The surface covered by this nanobody lay on a bacterial addiction module toxin, where a strand near the N terminus runs beside two helices. Hydrophobic side chains lined the middle of the patch, with polar and charged ones around its rim.

Target sequence: MYQVILEEPVQRQIRKLDPFVQKRLFRALVKLEKNPRAAGTKKLRGINDLYRLRVGDFRVLYQIEDDKLFVLVVALGHRRDIYRF

Starting nanobody: QVQLQQSGGGLVQAGGSLRLSCAASGRTFSNYAVGWFRQAPGKEREFVGGINWLFDVTTYADSVRGRFTISRDDAKATVYLQMNSLKPEDTAVYYCATGRGSLGESFATGDPIWGQGTQVTVSS

Here is the predicted structure of the unmutated complex.
Amino acid sequence: MYQVILEEPVQRQIRKLDPFVQKRLFRALVKLEKNPRAAGTKKLRGINDLYRLRVGDFRVLYQIEDDKLFVLVVALGHRRDIYRF
Amino acid sequence: QVQLQQSGGGLVQAGGSLRLSCAASGRTFSNYAVGWFRQAPGKEREFVGGINWLFDVTTYADSVRGRFTISRDDAKATVYLQMNSLKPEDTAVYYCATGRGSLGESFATGDPIWGQGTQVTVSS
């Protein structure tokens, strides 16, 4: 089972979100603990293996460290803000 | 570095209540989750419940659901375990733990910091 770790900028973003959105994100992130490559995730093109999970209008960017069994969440963005994900 | 200090245990008759406390000291920011665990003599440590205040989520093991309640006082950096309708089977040393990245059932992963433990004894 993987450990999901949130970088501090992501934690600060989450604290500002509506509690309903926070609960949706929580449920989606918990699924990454069991399988960080499950349905609903997408591997993005790039030098590092970066993954995207869609949660409603939000996008979660993360990296997978299989050797250490952790998932590092590096960015969170709303669809309307159009971050390059 | 964060340190966890526990208090509130003791001896109580079956059907009674106790409230355990887990107070963080040291740096004011770092963790967003606390888990409660217990270990009875001769048994492996088991998860009791946890609170994640980043996502405003509280989770309980099936054996305590409906009887135990976890809450947090942010101003005091303290997490509480309110234990009601206690049974002799609840007798154990209770530990709180905090660490980065614990979201659900795995509150004890990721090199957690443990409280010192507090004994809860429930007599019949």

Numbering runs sequentially along each chain and follows no antibody scheme. All structures and binding effects here were computed, and none has been checked by experiment.

At the outset, Y32 of the nanobody's CDR1 rested against target L6 and Q11. CDR2 laid L54, F55 and V57 on the helices. In CDR3, R100 made a backbone hydrogen bond to target Q3, L103 lay between strand and helix, and S106 hydrogen-bonded to target E33. Each step applied one mutation to the incumbent, the best design up to that point.

## Step 1: L54S

The first mutation was L to S at position 54 in CDR2, where leucine lay against target Q11, I14 and R15. The modelled interaction got weaker, and the starting design stayed. The variant could not be placed reliably on the target. Serine is short and polar, so it probably could not cover I14 and the aliphatic stems of its neighbours.

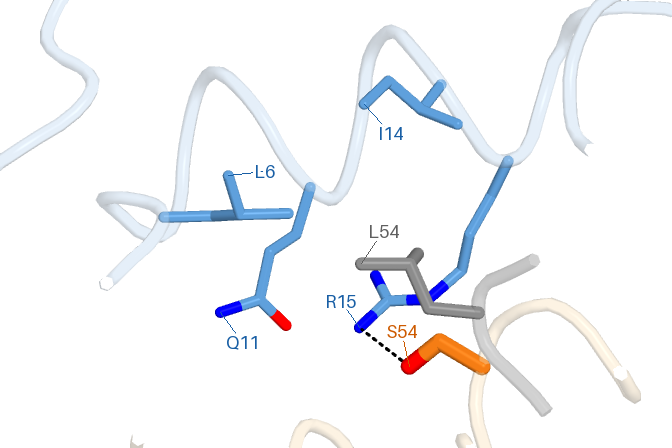
L54S beside target L6, Q11, I14 and R15, with the old side chain in gray, the new one in orange and target residues in blue. Dashes in these pictures mark polar contacts in a single prediction; the text counts only contacts that most of the models share.

## Step 2: L54G

L to G at position 54 removed the side chain that met target Q11, I14 and R15. This variant underperformed in silico and was dropped. Its binding arrangement was also uncertain. Glycine offers no hydrophobic cover and loosens the backbone, and either could have contributed.

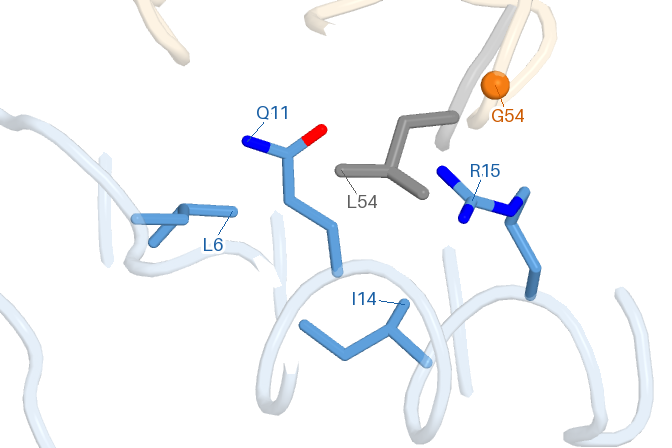
L54G with target L6, Q11, I14 and R15.

## Step 3: F55Y

F to Y at position 55 added a hydroxyl to a CDR2 ring surrounded by target L6, I14, Q22, L25, F26 and L29. The design was predicted to bind more weakly and was not kept. No dependable model of the complex emerged. In so nonpolar a pocket, the hydroxyl may have found neither room nor a hydrogen-bonding partner.

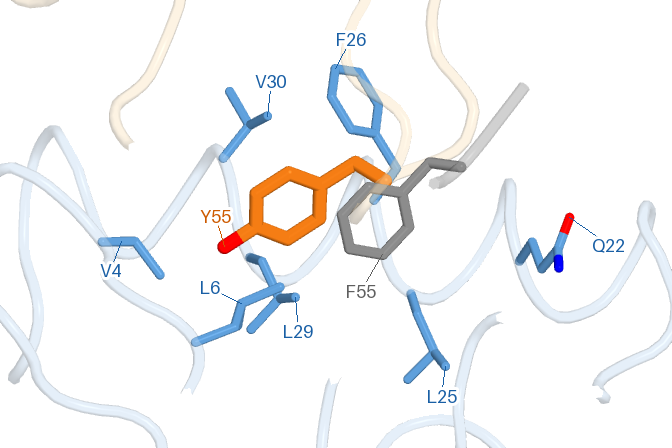
F55Y laid onto the earlier design's pose, among target L6, Q22, L25, F26 and L29.

## Step 4: N31S

N to S at position 31 altered a CDR1 residue that had no consistent contact with the target. The variant was superior by the score and became the incumbent. Serine stayed off the target too. In CDR3, L103 gave up its nonpolar contact with target E33, while the backbones of L103 and G104 formed hydrogen bonds to that glutamate. Any benefit was presumably indirect.

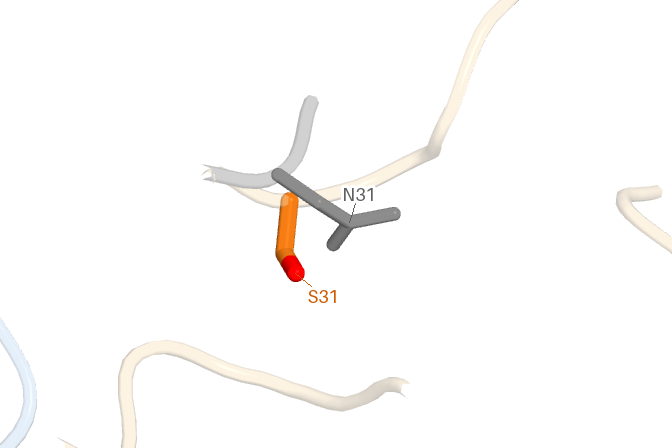
N31S, with no target residue close enough to be drawn.

## Step 5: F107L

In CDR3, F to L at position 107 replaced another side chain without a regular partner on the target. The modelled interaction got stronger, and the mutation was carried forward with N31S. Leucine made no lasting contact itself. Nanobody N52 now met target F26 and L103 settled against E33 again, while the R100 contact with target I5 and the G104 bond to E33 disappeared. The loop may have sat differently, but these exchanges did not clearly explain the gain.

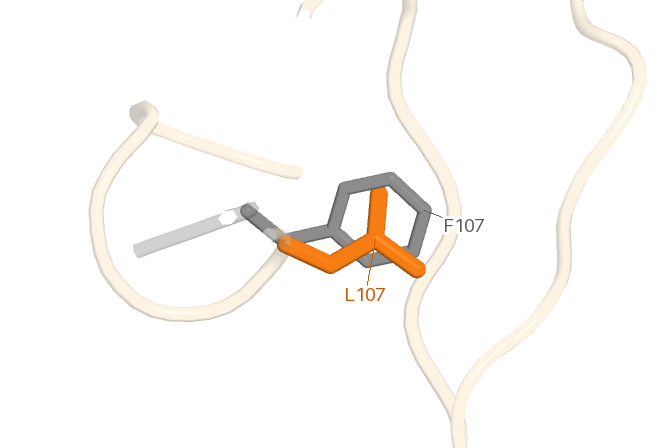
F107L, with no target residue near enough to appear.

## Step 6: S102K

S to K at position 102 put a long, positively charged side chain where CDR3 only grazed target V4. The variant was far inferior by the score and was discarded. Its position on the target could not be established. With hydrophobic residues around V4, the cost of burying a charge was a plausible cause.

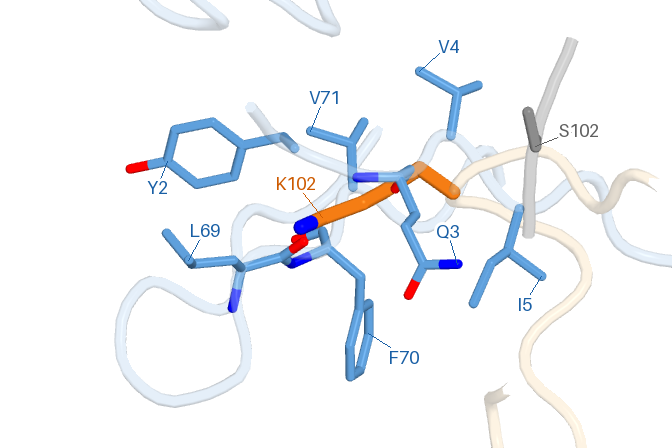
S102K laid onto the earlier design's pose, near target Y2, Q3, V4, I5, L69, F70 and V71.

## Step 7: S102I

S to I at position 102 gave the same site, in marginal contact with target V4, a branched hydrocarbon. This design outperformed the incumbent in silico and replaced it, now carrying N31S, F107L and S102I.

Isoleucine nestled against target V4, L6, F26 and L29, and its backbone hydrogen-bonded to that of V4. Nanobody L103 withdrew from V4, L29 and V30, Y32 gained a hydrogen bond to the target L6 backbone, and R100 regained I5. Isoleucine favors an extended backbone, so it likely both filled the hydrophobic groove and helped the loop pair with the target strand.

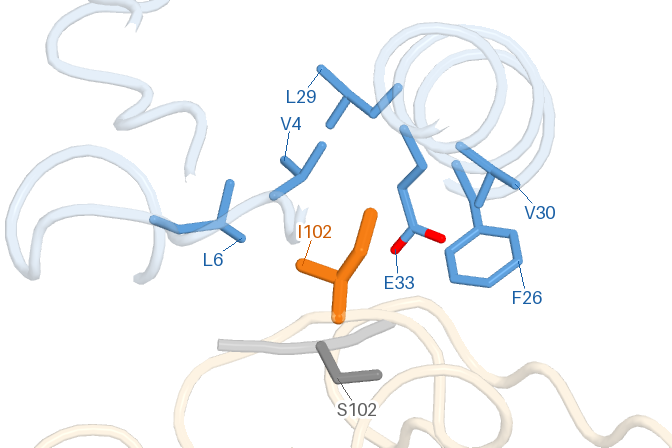
S102I among target V4, L6, F26, L29, V30 and E33.

## Step 8: L54F

L to F at position 54 enlarged the side chain resting on target Q11, I14 and R15. The modelled interaction got much weaker, so leucine stayed. Phenylalanine kept those partners and reached target L6 as well, but nanobody Y32 lost its hold on L6 and Q11, hydrogen bond included. The ring may have crowded that corner, suggesting that shape mattered here as well as hydrophobicity.

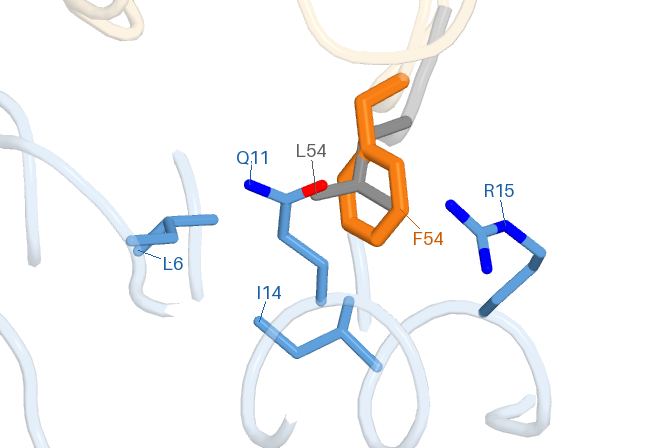
L54F against target L6, Q11, I14 and R15.

## Step 9: S106G

S to G at position 106 deleted the CDR3 side chain of a residue hydrogen-bonded to target E33. Binding was predicted to be weaker, and the incumbent stood. Glycine only brushed target M1, Y2, Q3 and E33. The loop found new contacts with target M1, Q3 and V30, but I102 left F26, L103 left E33, and the bond from Y32 to L6 broke. Serine had probably helped hold CDR3 in register.

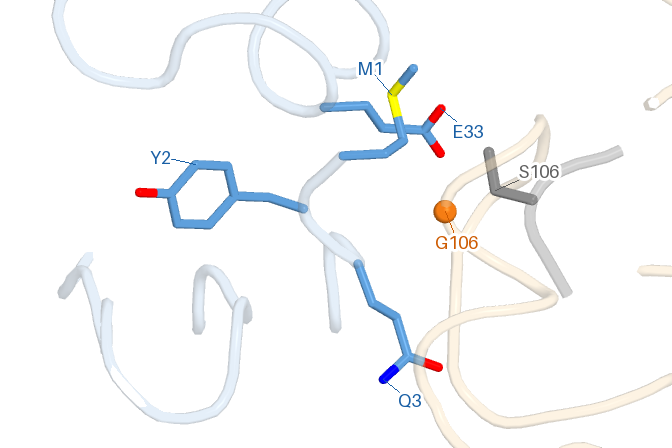
S106G near target M1, Y2, Q3 and E33.

## Step 10: F55T

F to T at position 55 put a small polar residue in place of the ring enclosed by target L6, I14, Q22, L25, F26 and L29. The variant underperformed badly in silico and was set aside. Threonine reached only Q22. Nanobody Y32 also came away from target L6, although S106 picked up M1. Together with the tyrosine result, this suggested a pocket suited to a large, wholly nonpolar side chain.

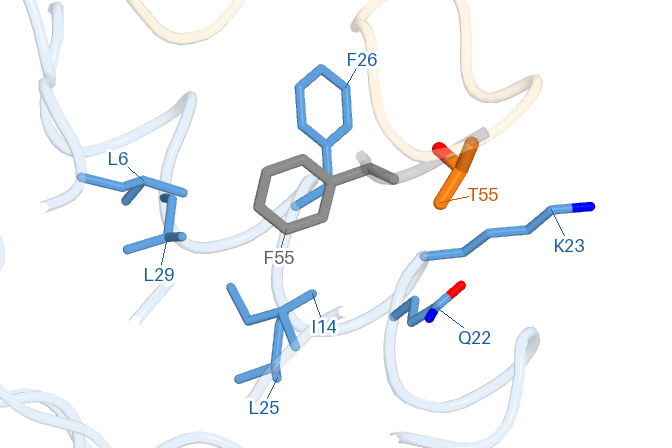
F55T with target L6, I14, Q22, L25, F26 and L29.

## Step 11: I102W

I to W at position 102 brought a bulky indole to the residue that paired with the target V4 backbone and touched V4, L6, F26 and L29. The design was predicted to bind far more weakly, and isoleucine was retained. Tryptophan held no stable contact with the target, and nanobody L103 returned to V4 and L29. The Y32 bond to L6 and the N52 contact with F26 were lost. The groove was apparently too tight for the ring.

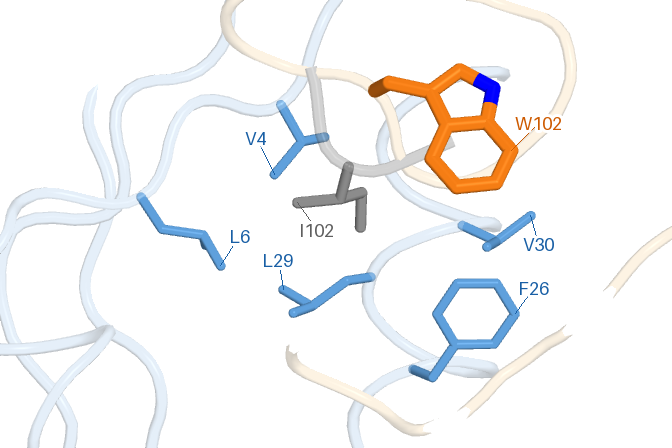
I102W near target V4, L6, F26, L29 and V30.

## Step 12: T109S

T to S at position 109 trimmed a methyl group from a CDR3 residue that skimmed target Q3. The two designs were about level by the score, and the incumbent was kept. Serine touched Q3 just as lightly, so the methyl seemed to contribute little.

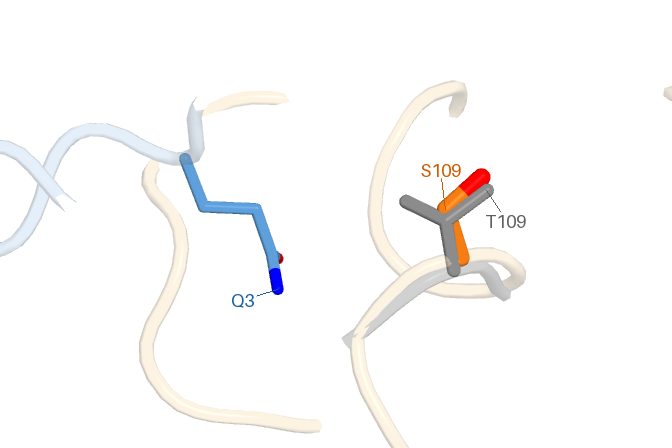
T109S beside target Q3.

## Step 13: I102V

I to V at position 102 shortened by one carbon the residue lying against target V4, L6, F26 and L29 and bonded to the V4 backbone. The modelled interaction got weaker, and the mutation was not adopted. Valine kept the same nonpolar partners but lost the backbone hydrogen bond, while nanobody S106 gained one to target Q3. Isoleucine's extra carbon may have seated the loop at the depth needed for strand pairing.

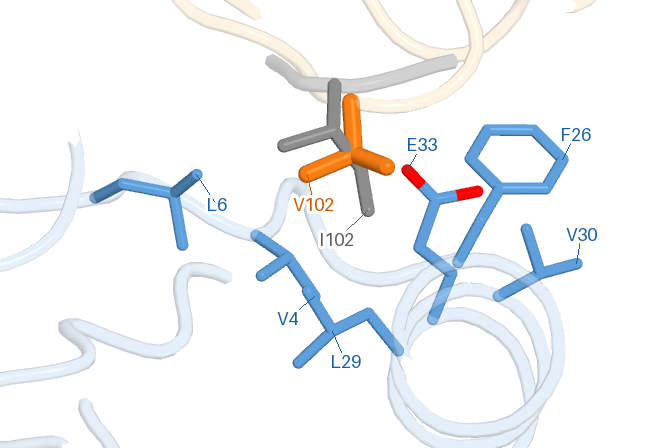
I102V among target V4, L6, F26, L29, V30 and E33.

## Step 14: P112S

P to S at position 112 changed a residue late in CDR3 that had no persistent contact with the target. The result was inferior by the score, so proline stayed. Serine made no regular contact either, and the only new interaction was a backbone hydrogen bond from S106 to target Q3. The contacts did not account for the decline, though proline may have stiffened the base of the loop.

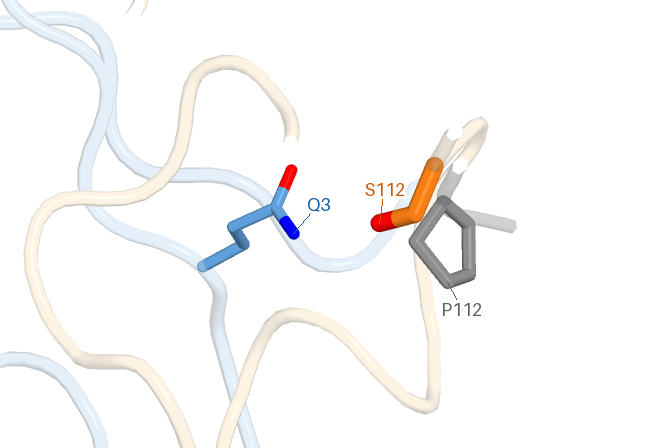
P112S with target Q3.

## Step 15: G101V

G to V at position 101 added a branched side chain where CDR3 passed lightly over target Q3, V4 and I5. Predicted binding was much weaker, and the variant was dropped. No trustworthy placement on the target was obtained. Glycine may have been needed to let the loop approach the strand, or to adopt backbone angles that valine resists.

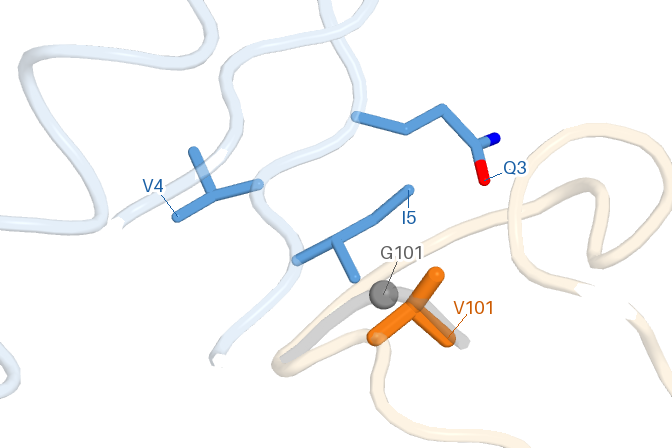
G101V alongside target Q3, V4 and I5.

## Step 16: T109P

T to P at position 109 constrained the backbone of the residue in faint contact with target Q3. It underperformed in silico, leaving the incumbent unchanged. Proline reached target L69, and the backbones of G104 and E105 bonded to target E33. However, I102 shifted from target F26 to V30, L103 left E33, and Y32 lost its bond to L6. Since serine had been tolerated, the likely trouble was proline reshaping the loop.

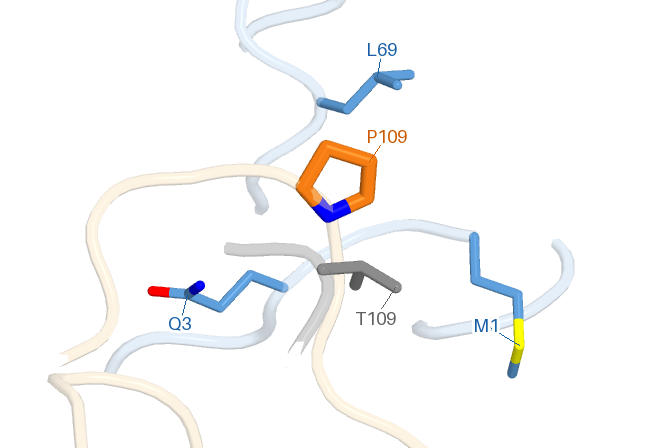
T109P near target M1, Q3 and L69.

## Step 17: Y32K

Y to K at position 32 replaced the CDR1 ring that leaned on target L6 and Q11 and hydrogen-bonded to the L6 backbone. The modelled interaction was about as strong as before, and the incumbent remained. Lysine lost those contacts and sat near the like charge of target R15, while nanobody N52 left F26. The contacts did not explain this tolerance, which cautioned against blaming earlier declines on the loss of Y32 contacts alone.

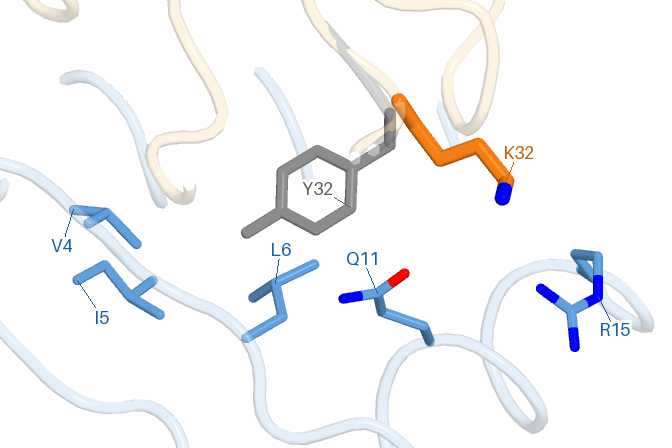
Y32K with target V4, I5, L6, Q11 and R15.

## Step 18: L54E

L to E at position 54 introduced a negative charge where leucine covered target Q11, I14 and R15. By the score the variant was far inferior, and it was not kept. Glutamate lay along R15 and formed a salt bridge with it, but abandoned Q11 and I14. Nanobody Y32 also detached from L6 and Q11. An ion pair at the rim apparently could not repay the lost hydrophobic fit.

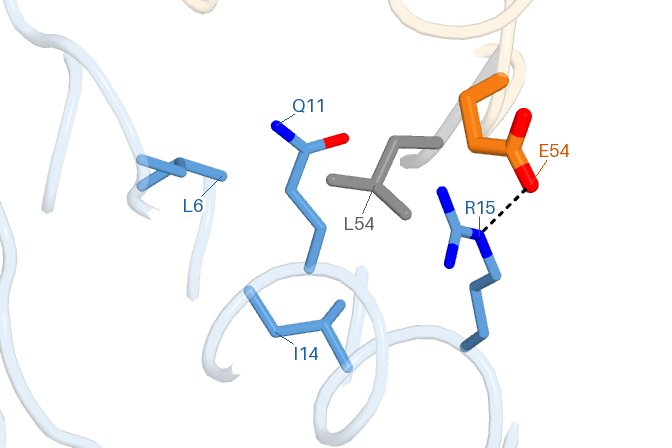
L54E beside target L6, Q11, I14 and R15.

## Step 19: L54Y

L to Y at position 54 set a phenol ring at the site bordered by target Q11, I14 and R15. The modelled interaction got much weaker, and the incumbent held. The complex could not be modelled with any certainty. As with phenylalanine, the ring was probably a poor match for the space leucine occupied.

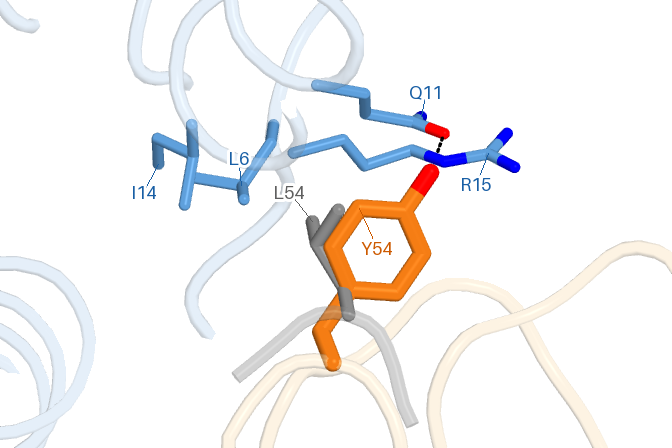
L54Y with target L6, Q11, I14 and R15.

## The final design

The best design was the one from step 7, carrying N31S, F107L and S102I. It was predicted to bind far more tightly than the starting nanobody, and its interface was modelled with confidence.

Final nanobody: QVQLQQSGGGLVQAGGSLRLSCAASGRTFSSYAVGWFRQAPGKEREFVGGINWLFDVTTYADSVRGRFTISRDDAKATVYLQMNSLKPEDTAVYYCATGRGILGESLATGDPIWGQGTQVTVSS

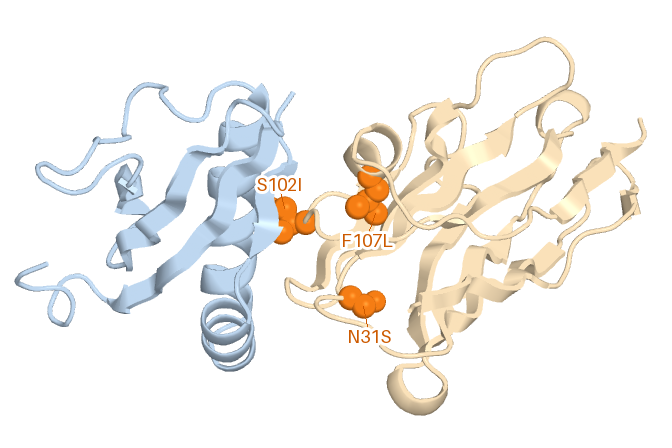
The whole final complex, with the target in pale blue, the nanobody in pale orange and side chains that differ from the start as orange spheres.

## What this target wants

The predictions favored close-fitting nonpolar side chains at three nanobody positions. Phenylalanine at 55 filled the pocket formed by target L6, I14, Q22, L25, F26 and L29. Leucine at 54 covered target Q11, I14 and R15, and beat every smaller, aromatic or charged replacement tried. Isoleucine at 102 lay against target V4, L6, F26 and L29 while pairing with the V4 backbone, a combination that valine, tryptophan and lysine did not reproduce.

Around this core, the models favored glycine at 101, serine at 106 for its bond to target E33, and proline at 112. S31 and L107 helped without consistently touching the target. Position 32 tolerated lysine, and 109 tolerated serine. In the final model, nanobody N52, V57 and L103 also met target F26, R100 met I5, and D56 formed a salt bridge with K23, though none of these residues was mutated.

The predictions argued against polar or charged groups at the three core positions, aromatic bulk at 54 or 102, valine at 101 and proline at 109. New contacts at the rim did not make up for a poorer fit in the hydrophobic centre.